Substitutions in a nanobody against Camelina sativa GF14 iota

The target is a sequence from the 14-3-3-like protein GF14 iota isoform X1 of Camelina sativa: MSSSGSDKERETFVYMTKLSEQAERYDEMVETMKKVARVNSELTVEERNRLSVGYKNVIRARRASWKIMSSIKQNEECKGNESNVKHIKGYRQKVEDELANICQDILKPH

The starting binder is a nanobody (VHH): QVQLVESGGGLVQSGDSLRLSCTASGRFQYTDSMGWYRQAPGKRRELVADIDDDGITNYADSVKGRFTISRDNTKDTVYLQMNSLKPEDTAVYYCNAKYALGRLQYWGKGTQVTVSS

Structure prediction before any mutation:
């Protein structure tokens, strides 16, 4: 059962995921691709692959951020900058929480 | 849900080789690391080898130079090549996958490896 409006809306979301991928805006790419899945719960092979690419890049970015924060934290510890270490821990925790949420999303698709 | 399916175990003689494989449910590329643990009767489960997302490997001292871990990202599979097997390598071998910086871990059901003298 298809709706003309629903089919056009789906096609727009698919096109927008392609644009966001080309623009390397992976957070948006993943969110838009999830909208495709919600309009129609069955994704094509190509669409599933594109979602996978999006998630991989989103995860990679958070891991990279985490590694950078950990390196900066170590440097500040060596300098004895305890206030900065506390700030870095807070920011790193935010990245850790985002990564955990992303992985939960992947492991329990809707 | 992540499911890990091991294969390649069996009964071999000392000095033989075996290759274990572990296939994930299509979530393999999202792991922080994958690896192999083993548990012999009456012993604690111990790390054998792991490989992280960057391809960096780590091995137990008892298997260095004999075992090789590798990843095939195109097939969602991790392999353990076990050469020069010894009776003390006899154990159930478990595949392990870690996500979200270790906050989430998944285990396979295990595959038996038995090395007779």
């Amino acid at each position: 059962m298809s709706s003309s409006g629903s089919d056009k809306e789906r096609e727009t979301f698919v096109y927008m995921t392609k644009l966001s991928e080309q623009a390397e805006r992976y957070d948006e790419m993943v969110e838009t691709m999830k909208k495709v899945a919600r309009v129609n719960s069955e994704l094509t092979v190509e669409e599933r692959n594109r979602l996978s690419v999006g998630y991989k890049n989103v995860i990679r970015a958070r891991r990279a951020s985490w590694k950078i924060m950990s390196s900066i934290k170590q440097n500040e510890e060596c300098k004895g900058n305890e206030s900065n270490v506390k700030h870095i821990k807070g920011y790193r925790q935010k990245v850790e929480d985002e990564l955990a949420n992303i992985c939960q999303d992947i492991l329990k698709p809707h | 849900q992540v499911q890990l399916v091991e294969s390649g175990g069996g009964l071999v003689q000392s000095g033989d080789s075996l290759r274990l494989s572990c296939t994930a449910s299509g979530r393999f590329q999202y792991t922080d690391s994958m690896g192999w643990y083993r548990q012999a009767p009456g012993k604690r489960r111990e790390l054998v080898a792991d490989i992280d997302d960057d391809g960096i490997t780590n091995y137990a001292d008892s298997v260095k130079g004999r075992f090789t871990i590798s990843r095939d990202n195109t097939k969602d599979t991790v392999y353990l090549q076990m050469n020069s097997l010894k009776p003390e390598d006899t154990a159930v071998y478990y595949c392990n996958a870690k996500y979200a910086l270790g906050r989430l871990q998944y285990w396979g059901k295990g595959t038996q490896v038995t090395v007779s003298s």

Residues are numbered sequentially along each chain, with no antibody scheme. All structures and outcomes here are model predictions, and none is an experimental result.

The site is helical. The binder's CDR1 lies against target Ser52, Tyr55, Lys56, Ile59 and Ile106, and aspartates in CDR1 and CDR2 form salt bridges with target Arg63 and Lys67. CDR3 covers target Trp66, Leu99, Ala100, Cys103, Gln104 and Leu107, and reaches the acidic Glu96 and Asp97. Each mutant is built from and compared with the working design, the best so far, which at first is the starting nanobody.

The D32F/A100P mutant is scored against the working design, and its predicted binding is far worse. Binder Asp32 in CDR1 forms a salt bridge with target Arg63, and binder Ala100 in CDR3 sits against target Ala100 and Cys103. Phenylalanine removes the charge, while proline restricts the loop backbone. Either could be responsible, and the mutant has no reliable pose to inspect.

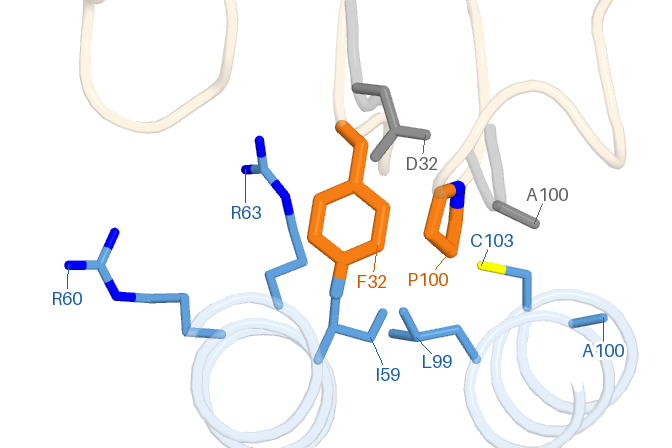
D32F/A100P near target Arg63, Ala100 and Cys103, with old side chains in gray, new ones in orange and target residues in blue. The close-ups each come from a single predicted structure, whose polar contacts are dashed; some don't hold up in repeat predictions, and the text doesn't count them.

The predicted effect of A100R/Y106F on binding is strongly negative. The model cannot place this mutant with confidence. A long, charged arginine plausibly fits badly where binder Ala100 meets the target helix. Removing the hydroxyl from binder Tyr106, a CDR3 residue touching target Leu107, looks milder, but the two are not tested apart.

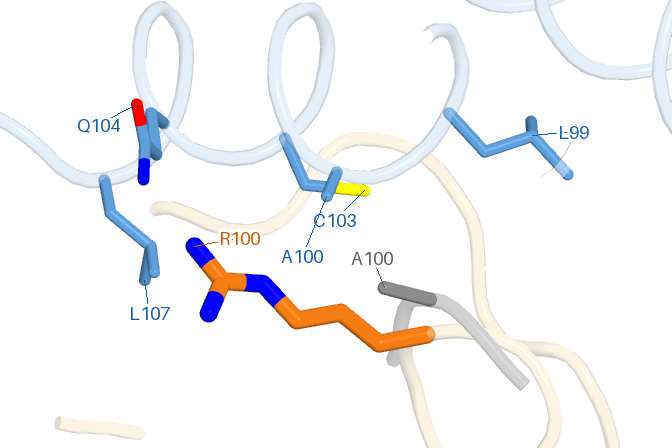
A100R with target Leu99, Ala100, Cys103, Gln104 and Leu107.

Status of R27E/Q29A: predicted affinity improves over the working design. In CDR1, Glu27 keeps the arginine's contacts with target Ile106 and Leu107 but loses its hydrogen bond to the Ile106 backbone. Ala29 gives up the glutamine's hydrogen bond to target Ser52 and only grazes Lys56. Binder Gln1 gains a contact with target Pro109. Losing two hydrogen bonds does not explain a gain, though it suggests that neither is essential. This mutant becomes the working design.

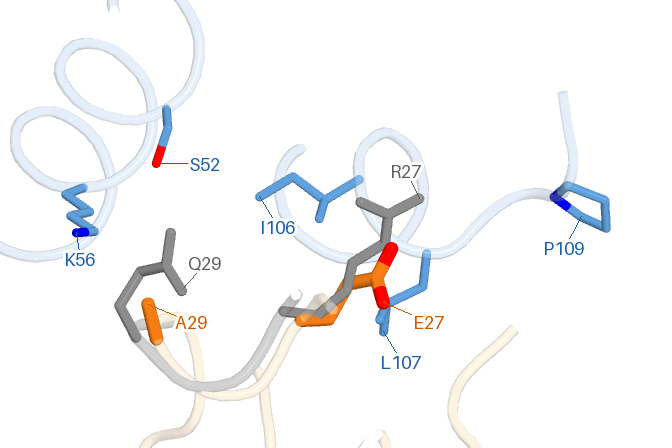
R27E/Q29A with target Ser52, Lys56, Ile106, Leu107 and Pro109.

By the model's reckoning, E27L/Y99K/L101T is a much weaker binder than the working design. No dependable pose emerges. Before the change, binder Glu27 touches target Ile106 and Leu107, and in CDR3 Tyr99 covers target Cys103 and Leu107 while Leu101 rests against target Trp66 and Leu99. Leucine seems compatible with the neighbours of position 27, so the likelier costs are a charged lysine and a short, polar threonine on nonpolar surface.

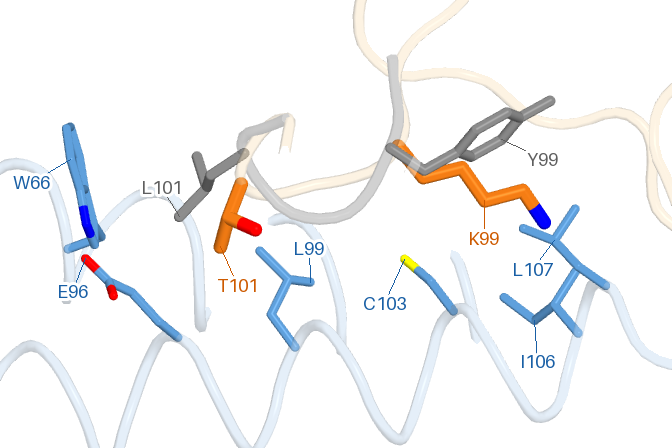
Y99K/L101T laid onto the earlier design's pose, with target Trp66, Leu99, Cys103 and Leu107.

With D32A/R103K/Y106F, the nanobody likely ranks far below the working design as a binder. Its placement is uncertain. Ala32 cannot keep the aspartate's salt bridge to target Arg63. Lysine retains the charge of binder Arg103 in CDR3, but may not span target Glu96 and Asp97 as the guanidinium group does. Y106F again alters the ring beside target Leu107, and the blame cannot be divided among the three.

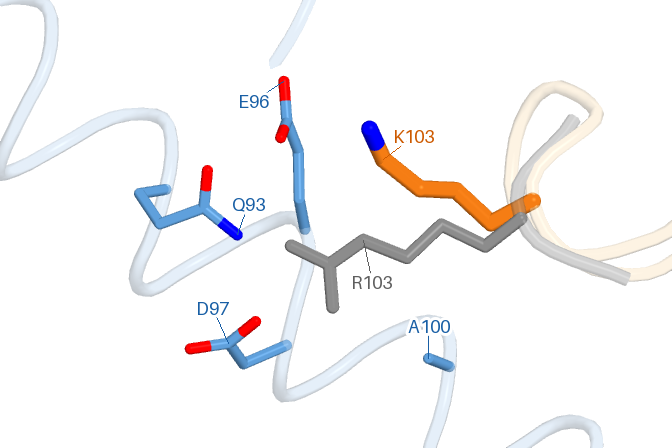
R103K with target Gln93, Glu96, Asp97 and Ala100.

For E27R/A29E, computed binding to the target shows rough parity with the working design. Arg27 recovers the hydrogen bond to the backbone of target Ile106, and Glu29 makes fuller contact with target Lys56 than alanine does. Binder Gln1 loses its contact with target Pro109. These shifts may offset one another or simply matter little. The working design keeps Glu27 and Ala29.

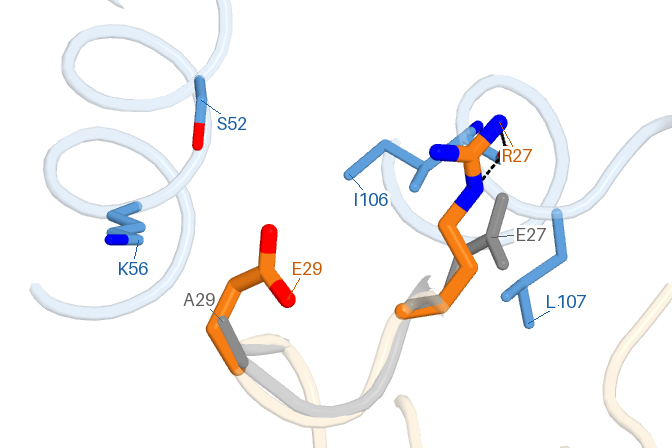
E27R/A29E with target Ser52, Lys56, Ile106 and Leu107.

The E27R/Y30F mutant is predicted to bind worse than the working design. Phe30 in CDR1 preserves the tyrosine's contacts with target Tyr55, Lys56, Ile59 and Ile106, and its backbone hydrogen bond to Arg63, but has no hydroxyl to bond with Ser52. Arg27 here only brushes target Ile106 and His110, and the binder Gln1 contact with target Pro109 goes. With alanine at 29, none of these loop positions bonds to Ser52, which may contribute to the loss.

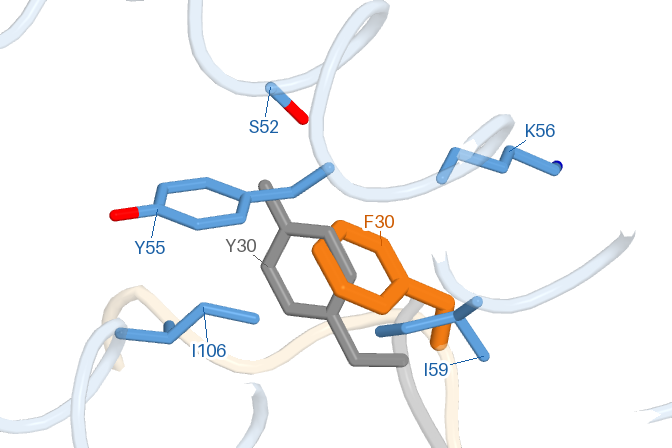
Y30F with target Ser52, Tyr55, Lys56, Ile59 and Ile106.

The modelled effect of F28L/A29E/Y30F on binding is positive. Phe30 again gives up the hydroxyl bond while keeping the ring contacts, but now binder Glu29 hydrogen-bonds to target Ser52 and forms a salt bridge with Lys56. One reading is that phenylalanine works when a neighbour takes over the polar role. Position 28 has no persistent target contact as either residue, though it could affect loop shape. The gain comes even as binder Arg103 loses its contact and salt bridge with target Glu96. All three substitutions enter the working design.

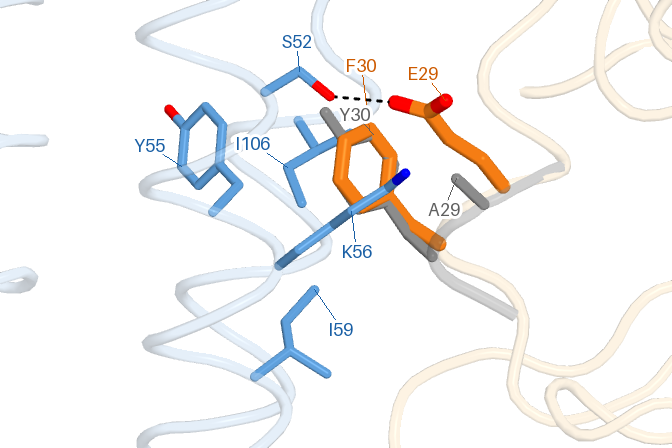
A29E/Y30F with target Ser52, Tyr55, Lys56, Ile59 and Ile106.

Status of E29L/Y99W: predicted affinity falls far below that of the working design. Leu29 makes no lasting contact with the target, so the glutamate's bonds to Ser52 and Lys56 disappear. Trp99 touches target Cys103 and Leu107 just as tyrosine does. The contacts point to position 29, where the loss leaves Ser52 without a partner beside Phe30, but a cost from the bulkier tryptophan is not excluded.

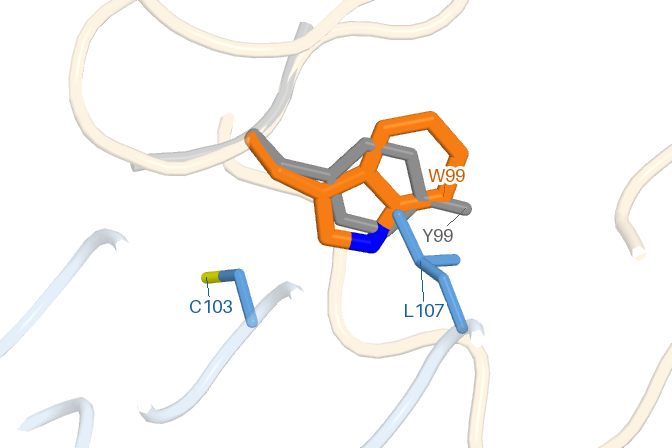
Y99W with target Cys103 and Leu107.

The model makes F30W/L104G a far weaker binder than the working design. It finds no trustworthy arrangement of the complex. Tryptophan may be too large for the space that binder Phe30 fills among target Ser52, Tyr55, Lys56, Ile59 and Ile106. Glycine removes the side chain with which binder Leu104 in CDR3 touches target Cys103 and Gln104, and may also loosen the loop.

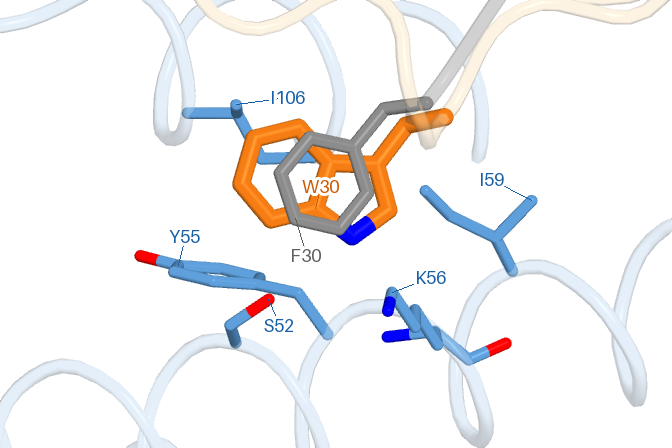
F30W with target Ser52, Tyr55, Lys56, Ile59 and Ile106.

With E27R/M34V, the nanobody likely ranks above the working design as a binder. Arg27 stays against target Ile106, leaves Leu107, and takes over the hydrogen bond to Ser52 from binder Glu29. Position 34 in CDR1 has no consistent target contact as methionine or valine, so any effect there is probably indirect. Earlier mutants carrying E27R show no predicted gain, so the benefit may depend on the surrounding loop or on Val34. Both substitutions are carried forward.

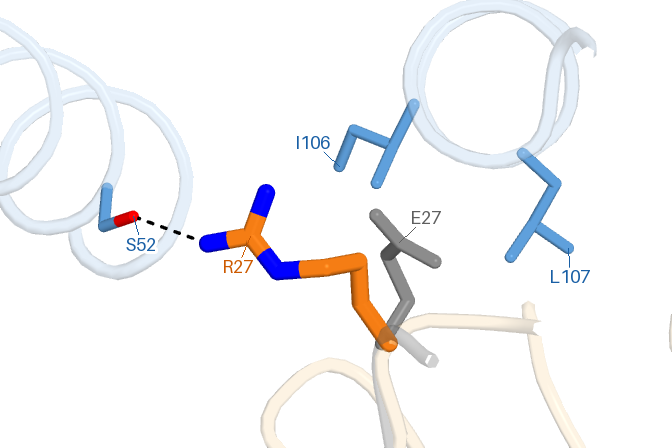
E27R with target Ser52, Ile106 and Leu107.

For F30S/Y99H, the computed result is a large loss of binding relative to the working design. The pose is too uncertain to read. Serine removes the ring that binder Phe30 sets against target Tyr55, Ile59 and Ile106, and histidine offers target Cys103 and Leu107 a smaller, more polar ring than binder Tyr99. Both changes plausibly reduce nonpolar burial.

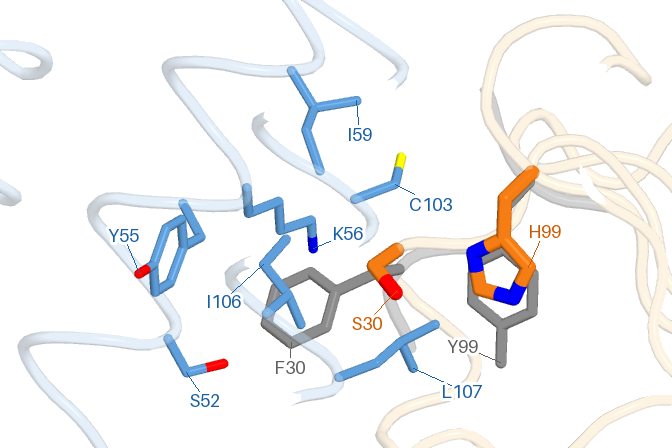
F30S/Y99H with target Ser52, Tyr55, Lys56, Ile59, Cys103, Ile106 and Leu107.

Scored against the working design, the F30L/L104I mutant has worse predicted binding. Leu30 still reaches target Lys56, Ile59 and Ile106 but misses Ser52 and Tyr55, suggesting that it underfills the space. Ile104 keeps the leucine's contacts with target Cys103 and Gln104. Elsewhere, binder Glu29 and Asp53 lose their bonds to target Lys56, and binder Tyr106 leaves target Leu107. New bonds from binder Gln1 to target Leu107 and from binder Asp54 to target Lys67 apparently do not compensate.

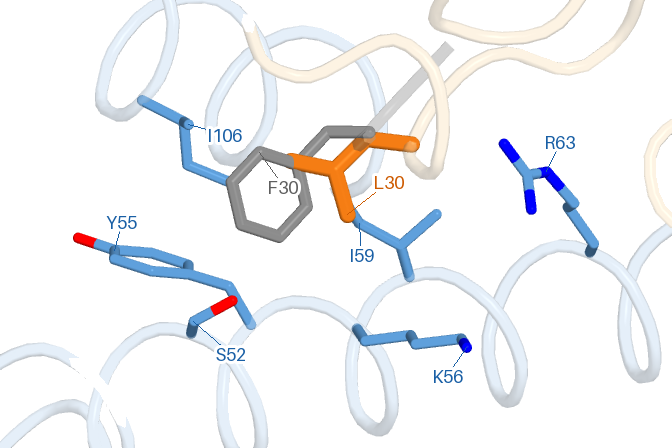
F30L with target Ser52, Tyr55, Lys56, Ile59, Arg63 and Ile106.

The expected effect of E29Q/F30Y/V34M on binding is negative. All three restore starting residues. Tyr30 regains its hydrogen bond to target Ser52, while binder Arg27 loses its own and returns to the Ile106 backbone and Leu107. Gln29 touches and hydrogen-bonds to target Lys56, which Glu29 holds through its backbone in the working design, and Met34 stays out of steady contact. Binder Asp53 in CDR2 loses its salt bridge to target Lys56 and its close packing against Arg63. Weaker charge pairing around Lys56 is a possible cause.

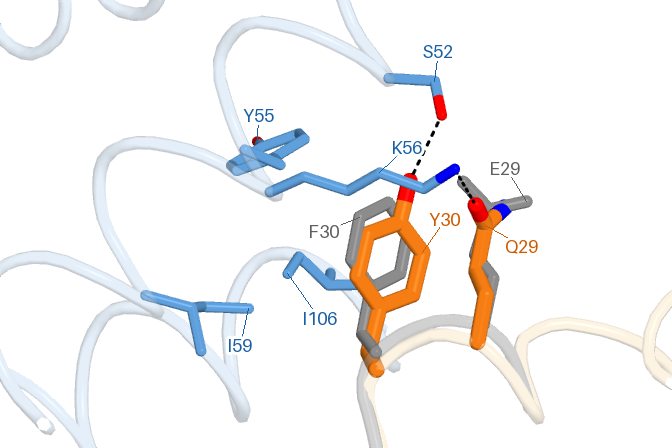
E29Q/F30Y with target Ser52, Tyr55, Lys56, Ile59 and Ile106.

Status of R27L/L101D: modelled affinity is greatly diminished versus the working design. Leu27 lies against target Ile106 and Leu107 but cannot hydrogen-bond to Ser52. Asp101 makes only glancing contact with target Trp66, Glu96 and Leu99, whereas leucine sits firmly against Trp66 and Leu99. A carboxylate is probably a poor match for a nonpolar patch with an acidic neighbour. Binder Glu29 and Asp53 also lose their bonds to target Lys56, so the damage is not confined to CDR3.

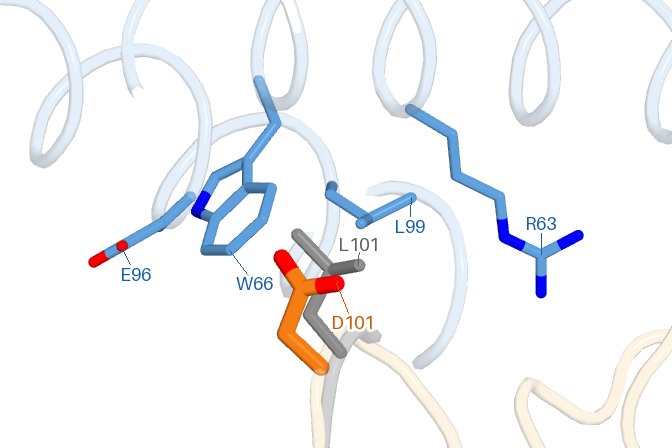
L101D with target Arg63, Trp66, Glu96 and Leu99.

By the model's reckoning, F30Y/L101S/L104G binds much more weakly than the working design. The complex is not confidently placed. Tyrosine at binder position 30 fits against the target in earlier designs, so suspicion falls mainly on CDR3. Serine and glycine strip away two leucine side chains, one facing target Trp66 and Leu99 and the other facing Cys103 and Gln104.

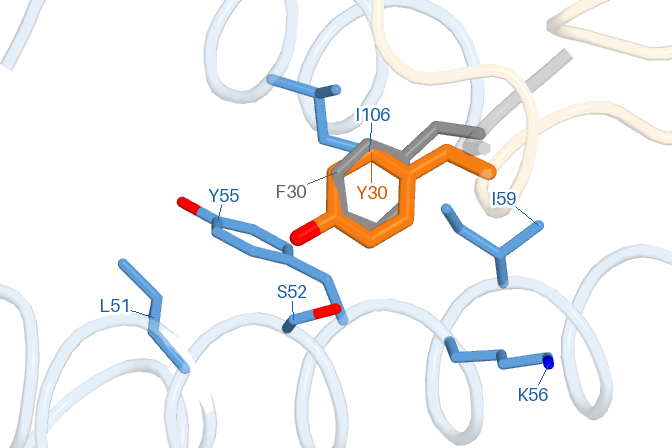
F30Y with target Leu51, Ser52, Tyr55, Lys56, Ile59 and Ile106.

With D32Y/D54Y/L104H, the nanobody likely ranks below the working design as a binder. Tyr32 and the CDR2 residue Tyr54 lie against target Arg63 and Arg60, respectively, where the aspartates form salt bridges. His104 keeps the contacts with target Cys103 and Gln104, adds Ala100 and Leu107, and hydrogen-bonds to the target Ala100 backbone. A backbone hydrogen bond to target Arg63 passes from binder Thr31 to Tyr99, and binder Glu29 and Asp53 lose their bonds to target Lys56. The added contacts seem not to repay the lost charge pairs.

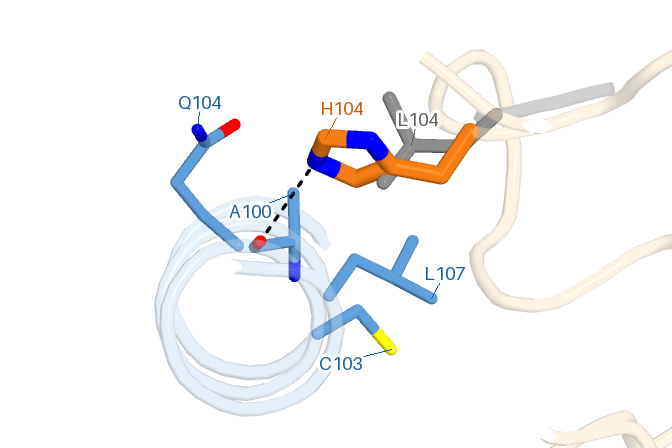
L104H with target Ala100, Cys103, Gln104 and Leu107.

The best design overall is the working design reached with E27R/M34V: QVQLVESGGGLVQSGDSLRLSCTASGRLEFTDSVGWYRQAPGKRRELVADIDDDGITNYADSVKGRFTISRDNTKDTVYLQMNSLKPEDTAVYYCNAKYALGRLQYWGKGTQVTVSS

It differs from the start by F28L/Q29E/Y30F/M34V, all in CDR1. Its predicted binding is far better than that of the starting nanobody, and the modelled interface is moderately confident.

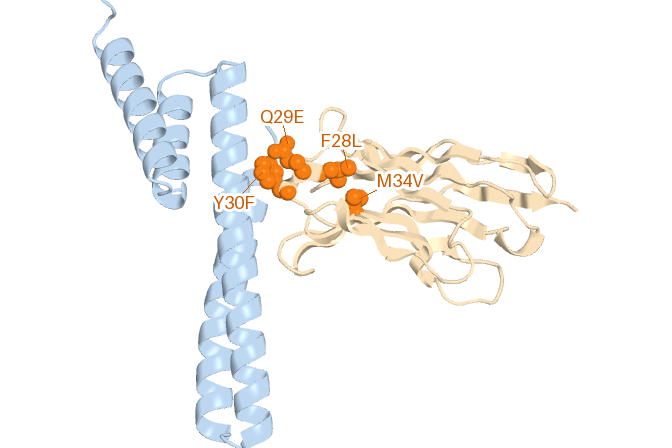
The whole final complex, with the target in pale blue, the binder in pale orange and side chains that differ from the start as orange spheres.

Every mutant combines substitutions, so preferences at single positions are inferences. In CDR1, the predictions favor a ring at binder position 30 against target Tyr55, Lys56, Ile59 and Ile106, with phenylalanine doing best when Arg27 or Glu29 supplies a hydrogen bond to target Ser52. They favor acidic residues at binder positions 29, 32, 53 and 54, facing the basic Lys56, Arg60 and Arg63 of the target. Leu28 and Val34 accompany predicted gains without steady contact of their own.

In CDR3, the predictions favor keeping the starting residues: Tyr99 and Tyr106 against target Leu107, a small Ala100 close to the target helix, Leu101 against target Trp66 and Leu99, Leu104 against target Cys103 and Gln104, and Arg103 paired with target Asp97. They weigh against serine, leucine or tryptophan at binder position 30, proline or arginine at 100, short polar side chains at 101, glycine at 104, and removing the acids that face the target's arginines.